Target, a NifU family SUF system FeS assembly protein from Lactobacillaceae: MVLDHAQHPHHKGEISQVTQKVTLHNPSCGDDIQVFICVAQNQISEISFEGQGCTISQASASMMTDVLQGNSVSQALSQCEAFFALTMGKAIAENQKEALGDAAVLGSLAEFPMRIKCATLAWHAAKMALEGTLK

Starting nanobody, with residues numbered sequentially along the chain: QVQLQESGGGLVQAGGSLRLSCAASGTLSDFDTVGWYRQAPGKERELVAGILSDGALAYADSVKSRFTISRDNAKNTVYLQMNSLKPEDTAVYYCAAQNFINSRDSYWGQGTQVTVSS

The two are predicted to dock like this:
């Protein structure tokens, strides 16, 4: 699952109508993740990523695009918050785990701080971009 | 509770530089993310740059390599160094402090105007 997302990423590449493009750099491992978001009518109509990084950061970025696409900005922010809570080792509700889809598997990384930083990079980029639109 | 106050805005000619400062009444290192957003007239507010508590840096593509975000924890201040300014950079710039898990803990300053003349 993680290896499959890393080797066959979902929603990788630039999208045609971008409302925001954000690059986030992790100095600890040198990963660079670009996130492309199109928000229309307060919903994420398209989301994708590009960049270079370790297997975990690439797989997590692929999973993130599957989870967030099609949701409202407010739902997407809640999903990001659930993912962060999961990677911090906090309990989350079963419906929150289901909403995270394949990304829920990354909860097993909670005891490995360097891998958590890689796993959360794309989600941080998305959250920061989406927070600007909330007002 | 924290209050954020931006300073350093003003009028500058294209190609020039400005340095924005964001002073906080509370401890900025208690937040997961501190950063800068901007809003031009008639446009949506967009991320400019951010610093995460672990040191990761985020930049909007439009400002990458021209702007630099930094933090001085001793002065409880976040800076945005803006070089090679373009008229497109004209906007109100806002400082923000946020946490990963609770977006209701987001704090915003009042904004400082940056105007870049051609």
């Amino acid at each position: 699952m993680v290896l499959d997302h890393a080797q066959h990423p979902h929603h990788k590449g630039e999208i045609s109508q971008v409302t925001q493009k954000v690059t986030l750099h992790n100095p600890s491992c040198g990963d660079d993740i670009q996130v492309f978001i199109c928000v229309a009518q307060n919903q994420i109509s398209e989301i994708s990523f590009e960049g270079q990084g370790c297997t975990i950061s690439q797989a997590s970025a692929s999973m993130m695009t599957d989870v967030l696409q099609g949701n409202s900005v407010s739902q997407a922010l809640s999903q990001c918050e659930a993912f962060f809570a999961l990677t911090m080792g906090k309990a989350i509700a079963e419906n929150q785990k289901e909403a995270l889809g394949d990304a829920a598997v990354l909860g097993s990384l909670a005891e490995f701080p360097m891998r958590i930083k890689c796993a959360t990079l794309a989600w941080h980029a998305a959250k920061m971009a989406l927070e600007g639109t909330l007002k | 509770q924290v209050q954020l106050q931006e300073s350093g805005g003003g009028l500058v000619q294209a190609g020039g530089s400005l340095r924005l400062s964001c002073a906080a009444s509370g401890t900025l290192s208690d937040f997961d993310t501190v950063g800068w957003y901007r809003q031009a007239p008639g446009k949506e507010r967009e991320l400019v740059a951010g610093i995460l508590s672990d040191g990761a840096l985020a930049y909007a593509d439009s400002v990458k390599s021209r702007f630099t975000i930094s933090r001085d924890n001793a002065k409880n201040t976040v800076y945005l160094q803006m070089n090679s300014l373009k008229p497109e950079d004209t906007a109100v710039y806002y400082c923000a402090a946020q946490n990963f898990i609770n977006s209701r803990d987001s704090y915003w300053g009042q904004g400082t105007q940056v105007t870049v003349s051609s």

Structures and rankings alike are computed: they are predictions of binding that rest on a model's own scoring of the interface, and nothing here has been measured.

### Mutant 1: Asp54→Ser and Ser103→Leu

Asp54→Ser in CDR2 and Ser103→Leu in CDR3 together rank lower than the parent sequence, which stays in place. Asp54 lies against the target's Lys117, and Ser54 still does, but without a charge to offer the lysine. Ser103 hydrogen-bonds to the target's Glu81 through both backbone and side chain. Leu103 only rests on Leu77 and Glu81 of the target. The likely cost is polar pairing lost at both places, though the two swaps are not separated.

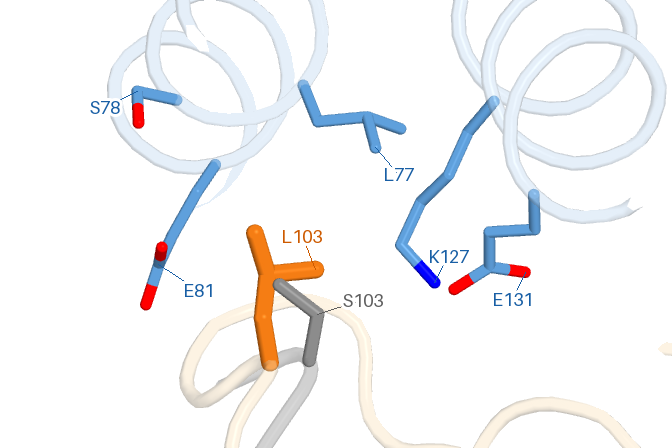
Ser103→Leu, with the old side chain in gray, the new one in orange and target residues including Leu77 and Glu81 in blue. These views use one predicted model apiece and draw its polar contacts as dashes; the text goes by what most predictions agree on, which may be fewer bonds.

### Mutant 2: Phe100→Met and Ser106→Thr

Two CDR3 swaps, Phe100→Met and Ser106→Thr, rank about level with the parent sequence, which is kept. Phe100 sits against the target's Phe84 and His124; Met100 keeps both and adds Met88. Thr106 forms a hydrogen bond with the target's Glu131, which Ser106 hardly meets. Methionine is also large and hydrophobic, which probably explains why the pocket accepts it, but the added contacts bring no predicted gain.

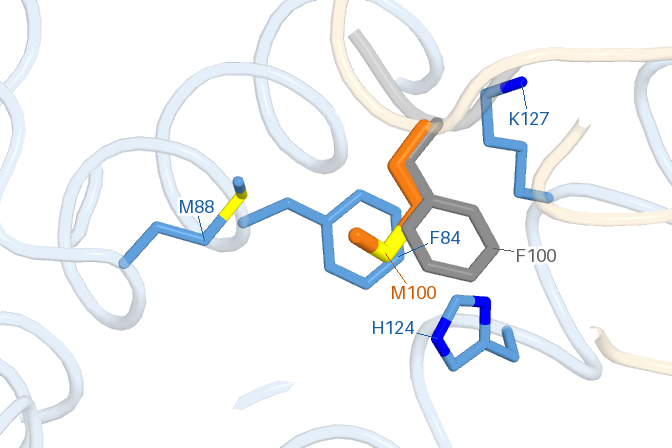
Phe100→Met beside the target's Phe84, Met88, His124 and Lys127.

### Mutant 3: Ala58→Phe and Tyr59→Gln

In CDR2, Ala58→Phe and Tyr59→Gln rank far lower, and the parent sequence is unchanged. Ala58 is a small residue against the target's Leu24 and Met128, while Tyr59 pairs backbone to backbone with the target's Thr23. The model cannot place this mutant reliably, so its new contacts cannot be read. A plausible reason is that phenylalanine is too bulky for a place filled by alanine, but Tyr59→Gln may share the blame.

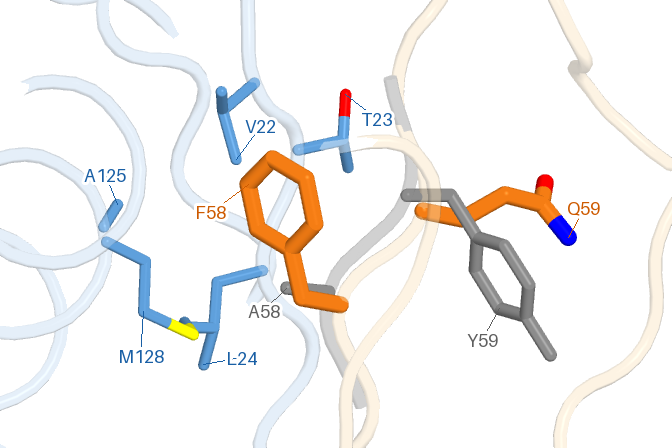
Ala58→Phe and Tyr59→Gln laid onto the parent's pose, near the target's Thr23, Leu24 and Met128.

### Mutant 4: Gly55→Leu and Phe100→Met

Gly55→Leu in CDR2, combined with Phe100→Met in CDR3, ranks lower; the parent sequence carries on. Gly55 makes only slight contact with the target's Pro27, whereas Leu55 lies on Lys117, where Asp54 no longer does. Met100 again reaches Phe84, Met88 and His124 of the target. The side-chain hydrogen bond from Arg45 to the target's Gly132 backbone also disappears. Perhaps a greasy leucine is a poor substitute for an acid beside lysine.

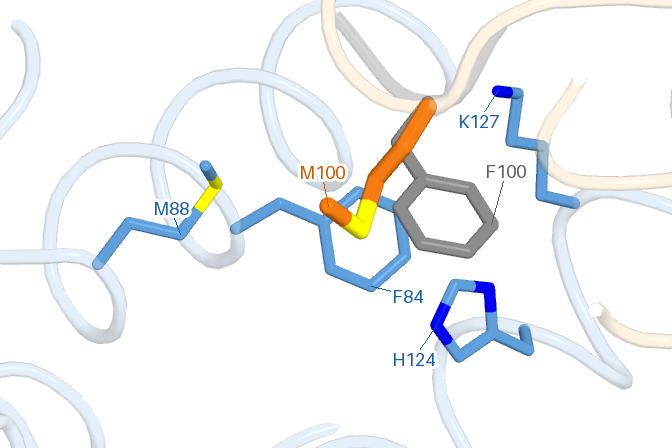
Phe100→Met in this mutant, near the target's Phe84, Met88, His124 and Lys127.

### Mutant 5: Leu57→Glu and Ala58→Gly

The neighboring CDR2 swaps Leu57→Glu and Ala58→Gly rank far lower, leaving the parent sequence as it was. Residue 57 keeps its backbone pairing with the target's His25 whether it is leucine or glutamate. Gly58, however, hardly meets Leu24 and loses Met128, both touched by Ala58. Framework hydrogen bonds from Arg45, Leu47 and Asp61 vanish too. Missing the methyl group of alanine may weaken this hydrophobic spot, but the pair leaves each swap's share open.

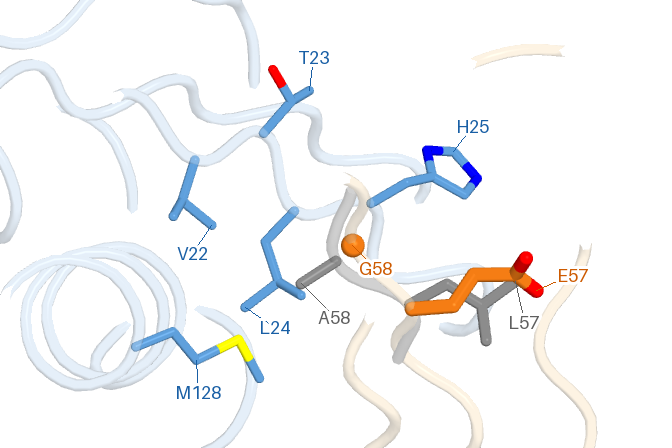
Leu57→Glu and Ala58→Gly by the target's Leu24, His25 and Met128.

### Mutant 6: Phe100→Tyr and Ser106→Pro

Phe100→Tyr and Ser106→Pro, both in CDR3, rank lower, and the parent sequence holds. Tyr100 keeps the target's Phe84 and His124 and also reaches Lys127; Pro106 gains contact with Glu131. Elsewhere, Thr33 leaves Met128, Arg45 loses its hydrogen bond to Gly132 and Gln98 no longer lies on Glu131. One possible reason is that tyrosine's hydroxyl is less at ease than plain phenylalanine in a hydrophobic pocket.

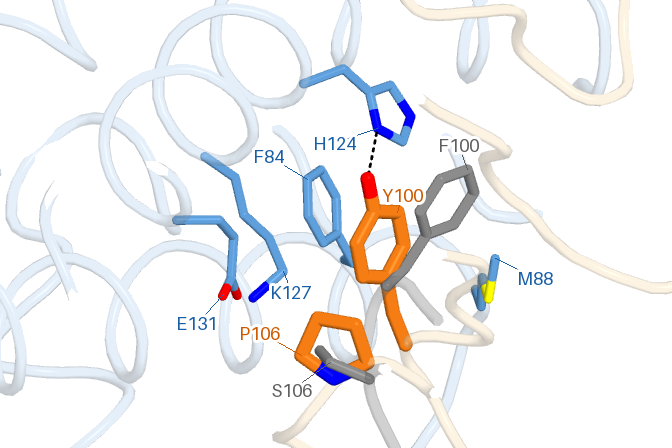
Phe100→Tyr and Ser106→Pro near the target's Phe84, His124, Lys127 and Glu131.

### Mutant 7: Leu57→Glu and Gln98→Phe

Leu57→Glu in CDR2 with Gln98→Phe in CDR3 ranks higher and becomes the parent sequence. Glu57 retains the backbone pairing with the target's His25. Gln98 hydrogen-bonds to the target's Glu131; Phe98 gives that up and instead covers Lys127, Met128 and Glu131. New backbone hydrogen bonds also run from Phe100 to Lys127 and from Asn102 to Glu81. The broader hydrophobic surface of phenylalanine probably helps, though the contribution of Glu57 is not isolated.

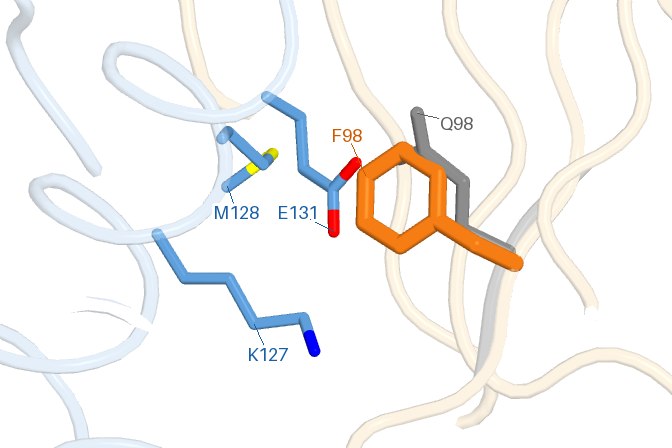
Gln98→Phe over the target's Lys127, Met128 and Glu131.

### Mutant 8: Thr33→Val and Ala58→Gly

With Thr33→Val in CDR1 and Ala58→Gly in CDR2, the mutant ranks lower than the new parent sequence, which remains. Val33 stays on the target's Met128, just as Thr33 does. Gly58 again gives up Ala58's contacts with Leu24 and Met128, leaving little more than a graze. In CDR3, backbone hydrogen bonds from Asn99 and Phe100 to Lys127 are lost. The smaller residue at 58 is a reasonable suspect, not a proven one.

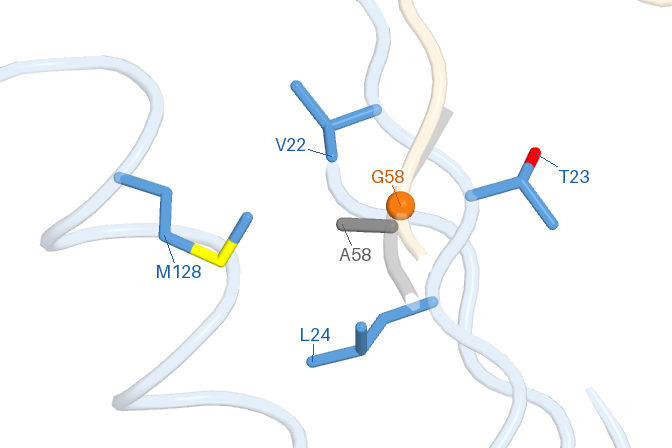
Ala58→Gly beside the target's Thr23, Leu24 and Met128.

### Mutant 9: Phe98→Asp and Phe100→Met

Phe98→Asp and Phe100→Met, both in CDR3, rank lower; the parent sequence is retained. Phe98 spreads over the target's Lys127, Met128 and Glu131. Asp98 forms a salt bridge with Lys127 but sits close to Glu131, which has the same negative charge. Met100 keeps Phe84, His124 and its backbone bond to Lys127, but loses Met88. Repulsion from Glu131 and the missing aromatic ring could outweigh the salt bridge.

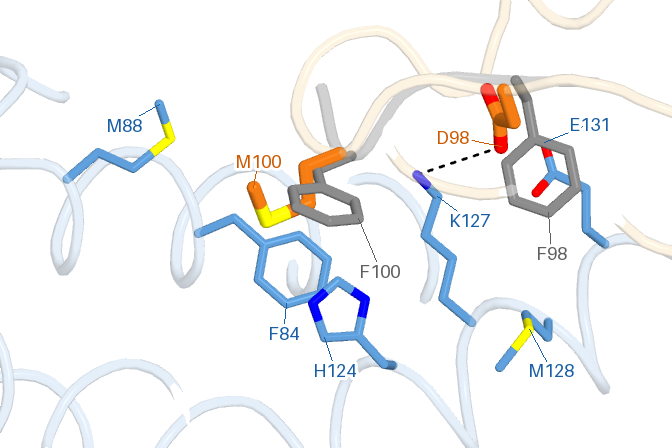
Phe98→Asp and Phe100→Met, with the target's Phe84, Lys127 and Glu131 among those drawn.

### Mutant 10: Phe100→Ile and Ile101→Leu

Side by side in CDR3, Phe100→Ile and Ile101→Leu rank higher, and both enter the parent sequence. Ile100 holds the target's Phe84, Met88 and His124 and adds side-chain contact with Lys127, while the backbone bond to Lys127 goes. Leu101 keeps Ala85, Met88 and Lys90 and gains Phe84. Two aliphatic side chains appear to suit this hydrophobic patch well, but which swap matters more is unknown.

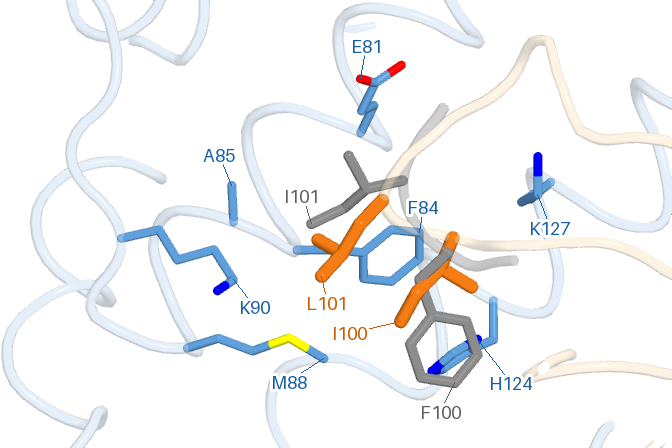
Phe100→Ile and Ile101→Leu against the target's Phe84, Ala85, Met88, Lys90 and Lys127.

### Mutant 11: Ala56→Thr and Ile100→Thr

Ala56→Thr in CDR2 and Ile100→Thr in CDR3 rank lower, so the parent sequence stands. Ala56 touches the target's Leu24; Thr56 hydrogen-bonds to Lys117 instead, and Asp54 now forms a salt bridge with that lysine. Thr100 keeps Phe84 and His124 but drops Met88 and Lys127. The smaller, more polar threonine probably fills the pocket less well than isoleucine.

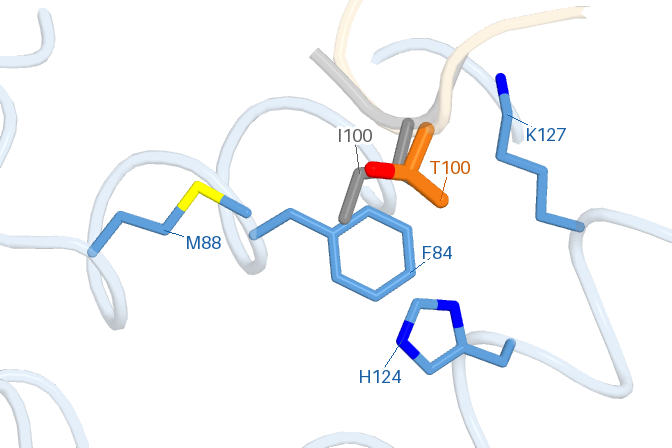
Ile100→Thr near the target's Phe84, Met88, His124 and Lys127.

### Mutant 12: Phe98→Tyr and Ser103→Asp

Phe98→Tyr and Ser103→Asp in CDR3 rank lower, with no change to the parent sequence. Phe98 lies on the target's Lys127 and Glu131; Tyr98 turns to His124, with a hydrogen bond, and keeps Lys127. Asp103 loses both hydrogen bonds that Ser103 makes to Glu81, and the binder's Asp105 now comes close to that same glutamate. Bringing acids near an acid is the likeliest penalty.

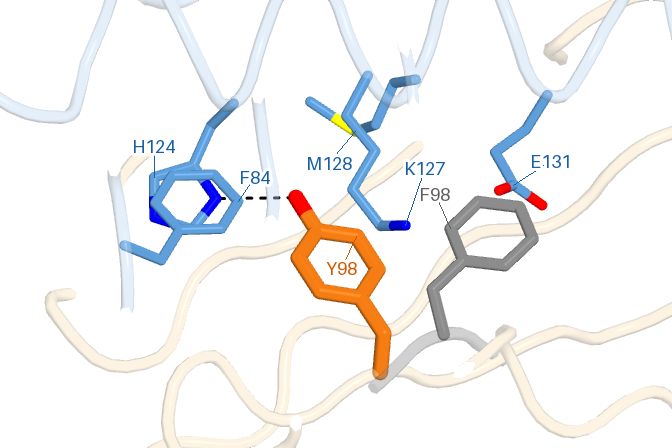
Phe98→Tyr beside the target's His124, Lys127 and Glu131.

### Mutant 13: Leu52→Ala and Asn99→Phe

Leu52→Ala in CDR2 plus Asn99→Phe in CDR3 ranks far lower, and the parent sequence persists. Leu52 covers the target's Leu24 and His124, whereas Ala52 merely grazes Met128. Phe99 gains a backbone hydrogen bond to Lys127, yet Phe98 and Ile100 both lose contact with that lysine. Trimming leucine to alanine probably leaves a hydrophobic gap, although Phe99 may contribute.

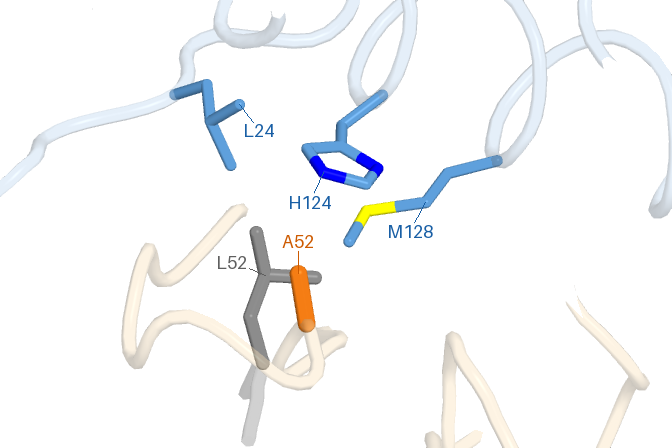
Leu52→Ala near the target's Leu24, His124 and Met128.

### Mutant 14: Ala56→Thr and Ser106→Asn

Ala56→Thr in CDR2 and Ser106→Asn in CDR3 rank lower; the parent sequence is not replaced. Thr56 has only loose contact with the target's Leu24, His25, Pro27 and Leu121, while Asn106 keeps the hydrogen bond Ser106 makes to Glu131. Leu52 also leaves Leu24, and Trp108 leaves Glu131. A polar threonine may suit the surroundings of Leu24 less than alanine.

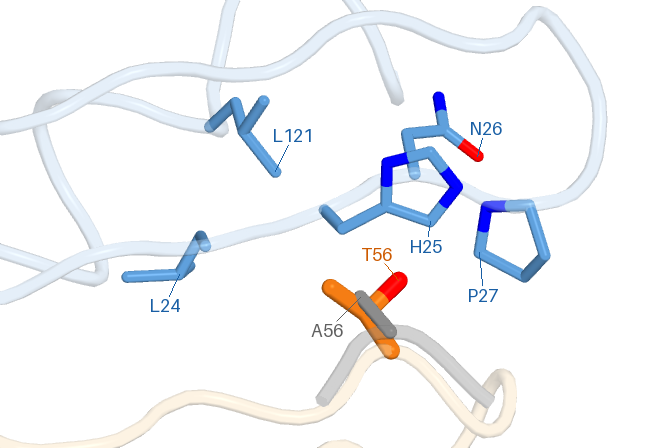
Ala56→Thr near the target's Leu24, His25, Pro27 and Leu121.

### Mutant 15: Leu52→Tyr and Ile100→Val

Leu52→Tyr in CDR2 and Ile100→Val in CDR3 rank far lower, and the parent sequence goes on unchanged. Tyr52 actually gains contacts: it keeps the target's Leu24 and His124, adds Met128 and hydrogen-bonds to the His124 backbone. Val100 is shorter than isoleucine and loses Met88 and Lys127, which may account for part of the drop. The contacts do not explain its full size.

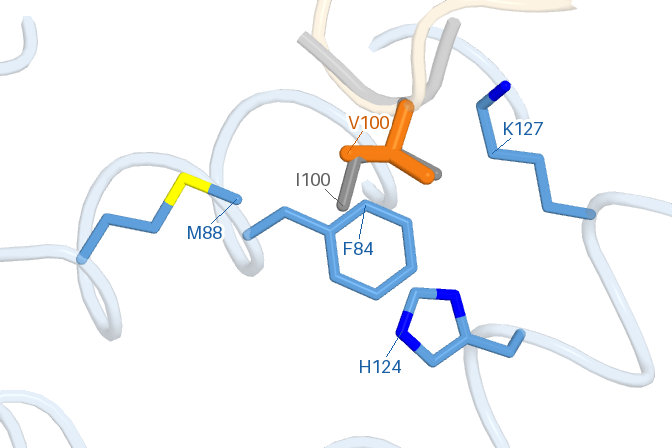
Ile100→Val by the target's Phe84, Met88, His124 and Lys127.

### Mutant 16: Ala56→Ile and Ser106→Asn

Ala56→Ile in CDR2, with Ser106→Asn in CDR3, ranks lower than the parent sequence, which is kept. Ile56 touches the target's Leu24, Asn26 and Leu121, more than Ala56 does, and Asn106 preserves the bond to Glu131. Yet Leu52 loses Leu24, and Glu57 loses its backbone pairing with His25. The larger side chain may disturb its neighbors.

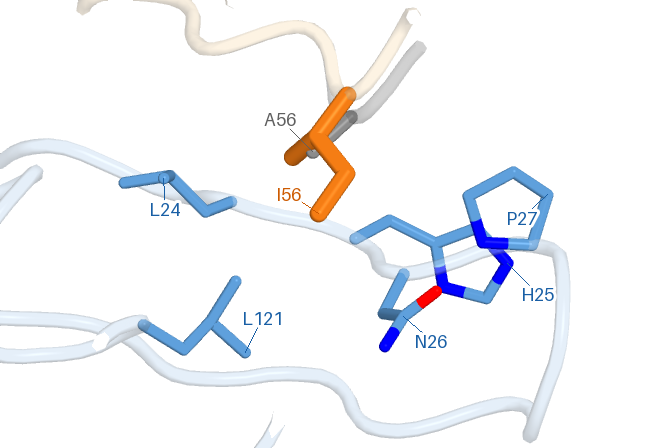
Ala56→Ile among the target's Leu24, Asn26 and Leu121.

### Mutant 17: Leu52→Phe and Asp54→Gln

Leu52→Phe and Asp54→Gln, both in CDR2, rank far lower, and the parent sequence survives. Phe52 touches the target's Leu24, Leu121, His124 and Met128, a wider set than Leu52 has. Gln54 hydrogen-bonds to Lys117 but lacks aspartate's negative charge, a plausible weakness. Ala56 also leaves Leu24. These changes seem too modest to explain so large a fall.

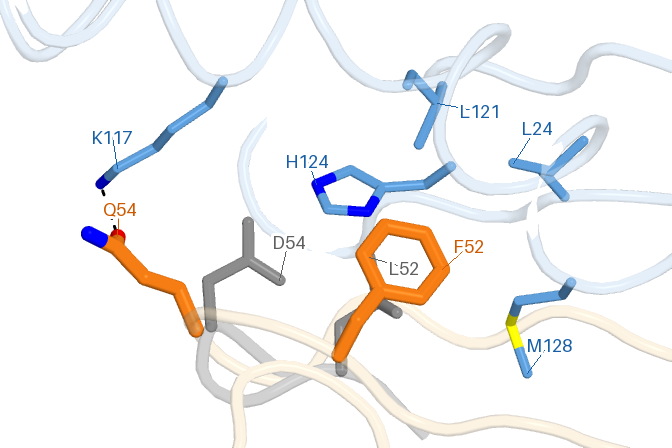
Leu52→Phe and Asp54→Gln near the target's Leu24, Lys117, Leu121 and His124.

### Final sequence

The overall best is the mutant 10 sequence, which carries Leu57→Glu, Gln98→Phe, Phe100→Ile and Ile101→Leu and is predicted to rank far higher than the start: QVQLQESGGGLVQAGGSLRLSCAASGTLSDFDTVGWYRQAPGKERELVAGILSDGAEAYADSVKSRFTISRDNAKNTVYLQMNSLKPEDTAVYYCAAFNILNSRDSYWGQGTQVTVSS

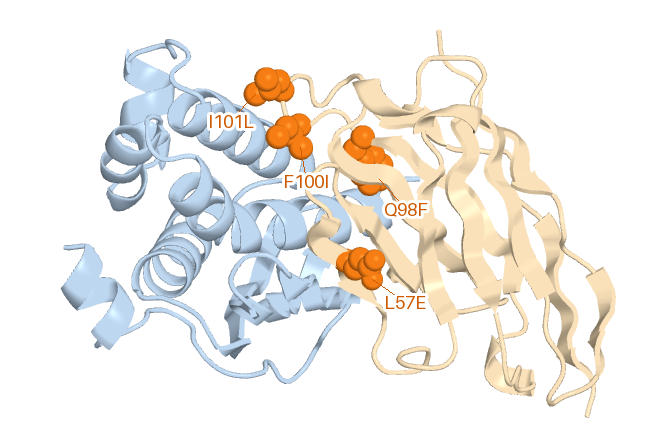
The whole final complex, target in pale blue and binder in pale orange, with the side chains that differ from the start as orange spheres.

### What this target wants from a binder

The predictions favor a hydrophobic CDR3 core. Position 100 should fill the pocket around the target's Phe84, Met88 and His124: isoleucine sits in the best sequence, phenylalanine and methionine are workable, and threonine, valine and tyrosine appear only in mutants that rank lower. Leucine at 101 supports the same patch. Position 98 favors phenylalanine over Lys127 and Glu131; aspartate and tyrosine both accompany losses.

In CDR2, keep Leu52, since alanine, tyrosine and phenylalanine all coincide with large drops, even where contacts increase. Small alanines suit 56 and 58, and neither larger nor smaller replacements have helped. Asp54 is best left as an acid facing the target's Lys117. Glutamate is tolerated at 57, where the backbone does the pairing with His25.

Near the target's acidic Glu81, Ser103 offers hydrogen bonds that leucine and aspartate do not match; avoid adding negative charge there or beside Glu131. Because every mutant carries two swaps, these remain leanings rather than isolated effects.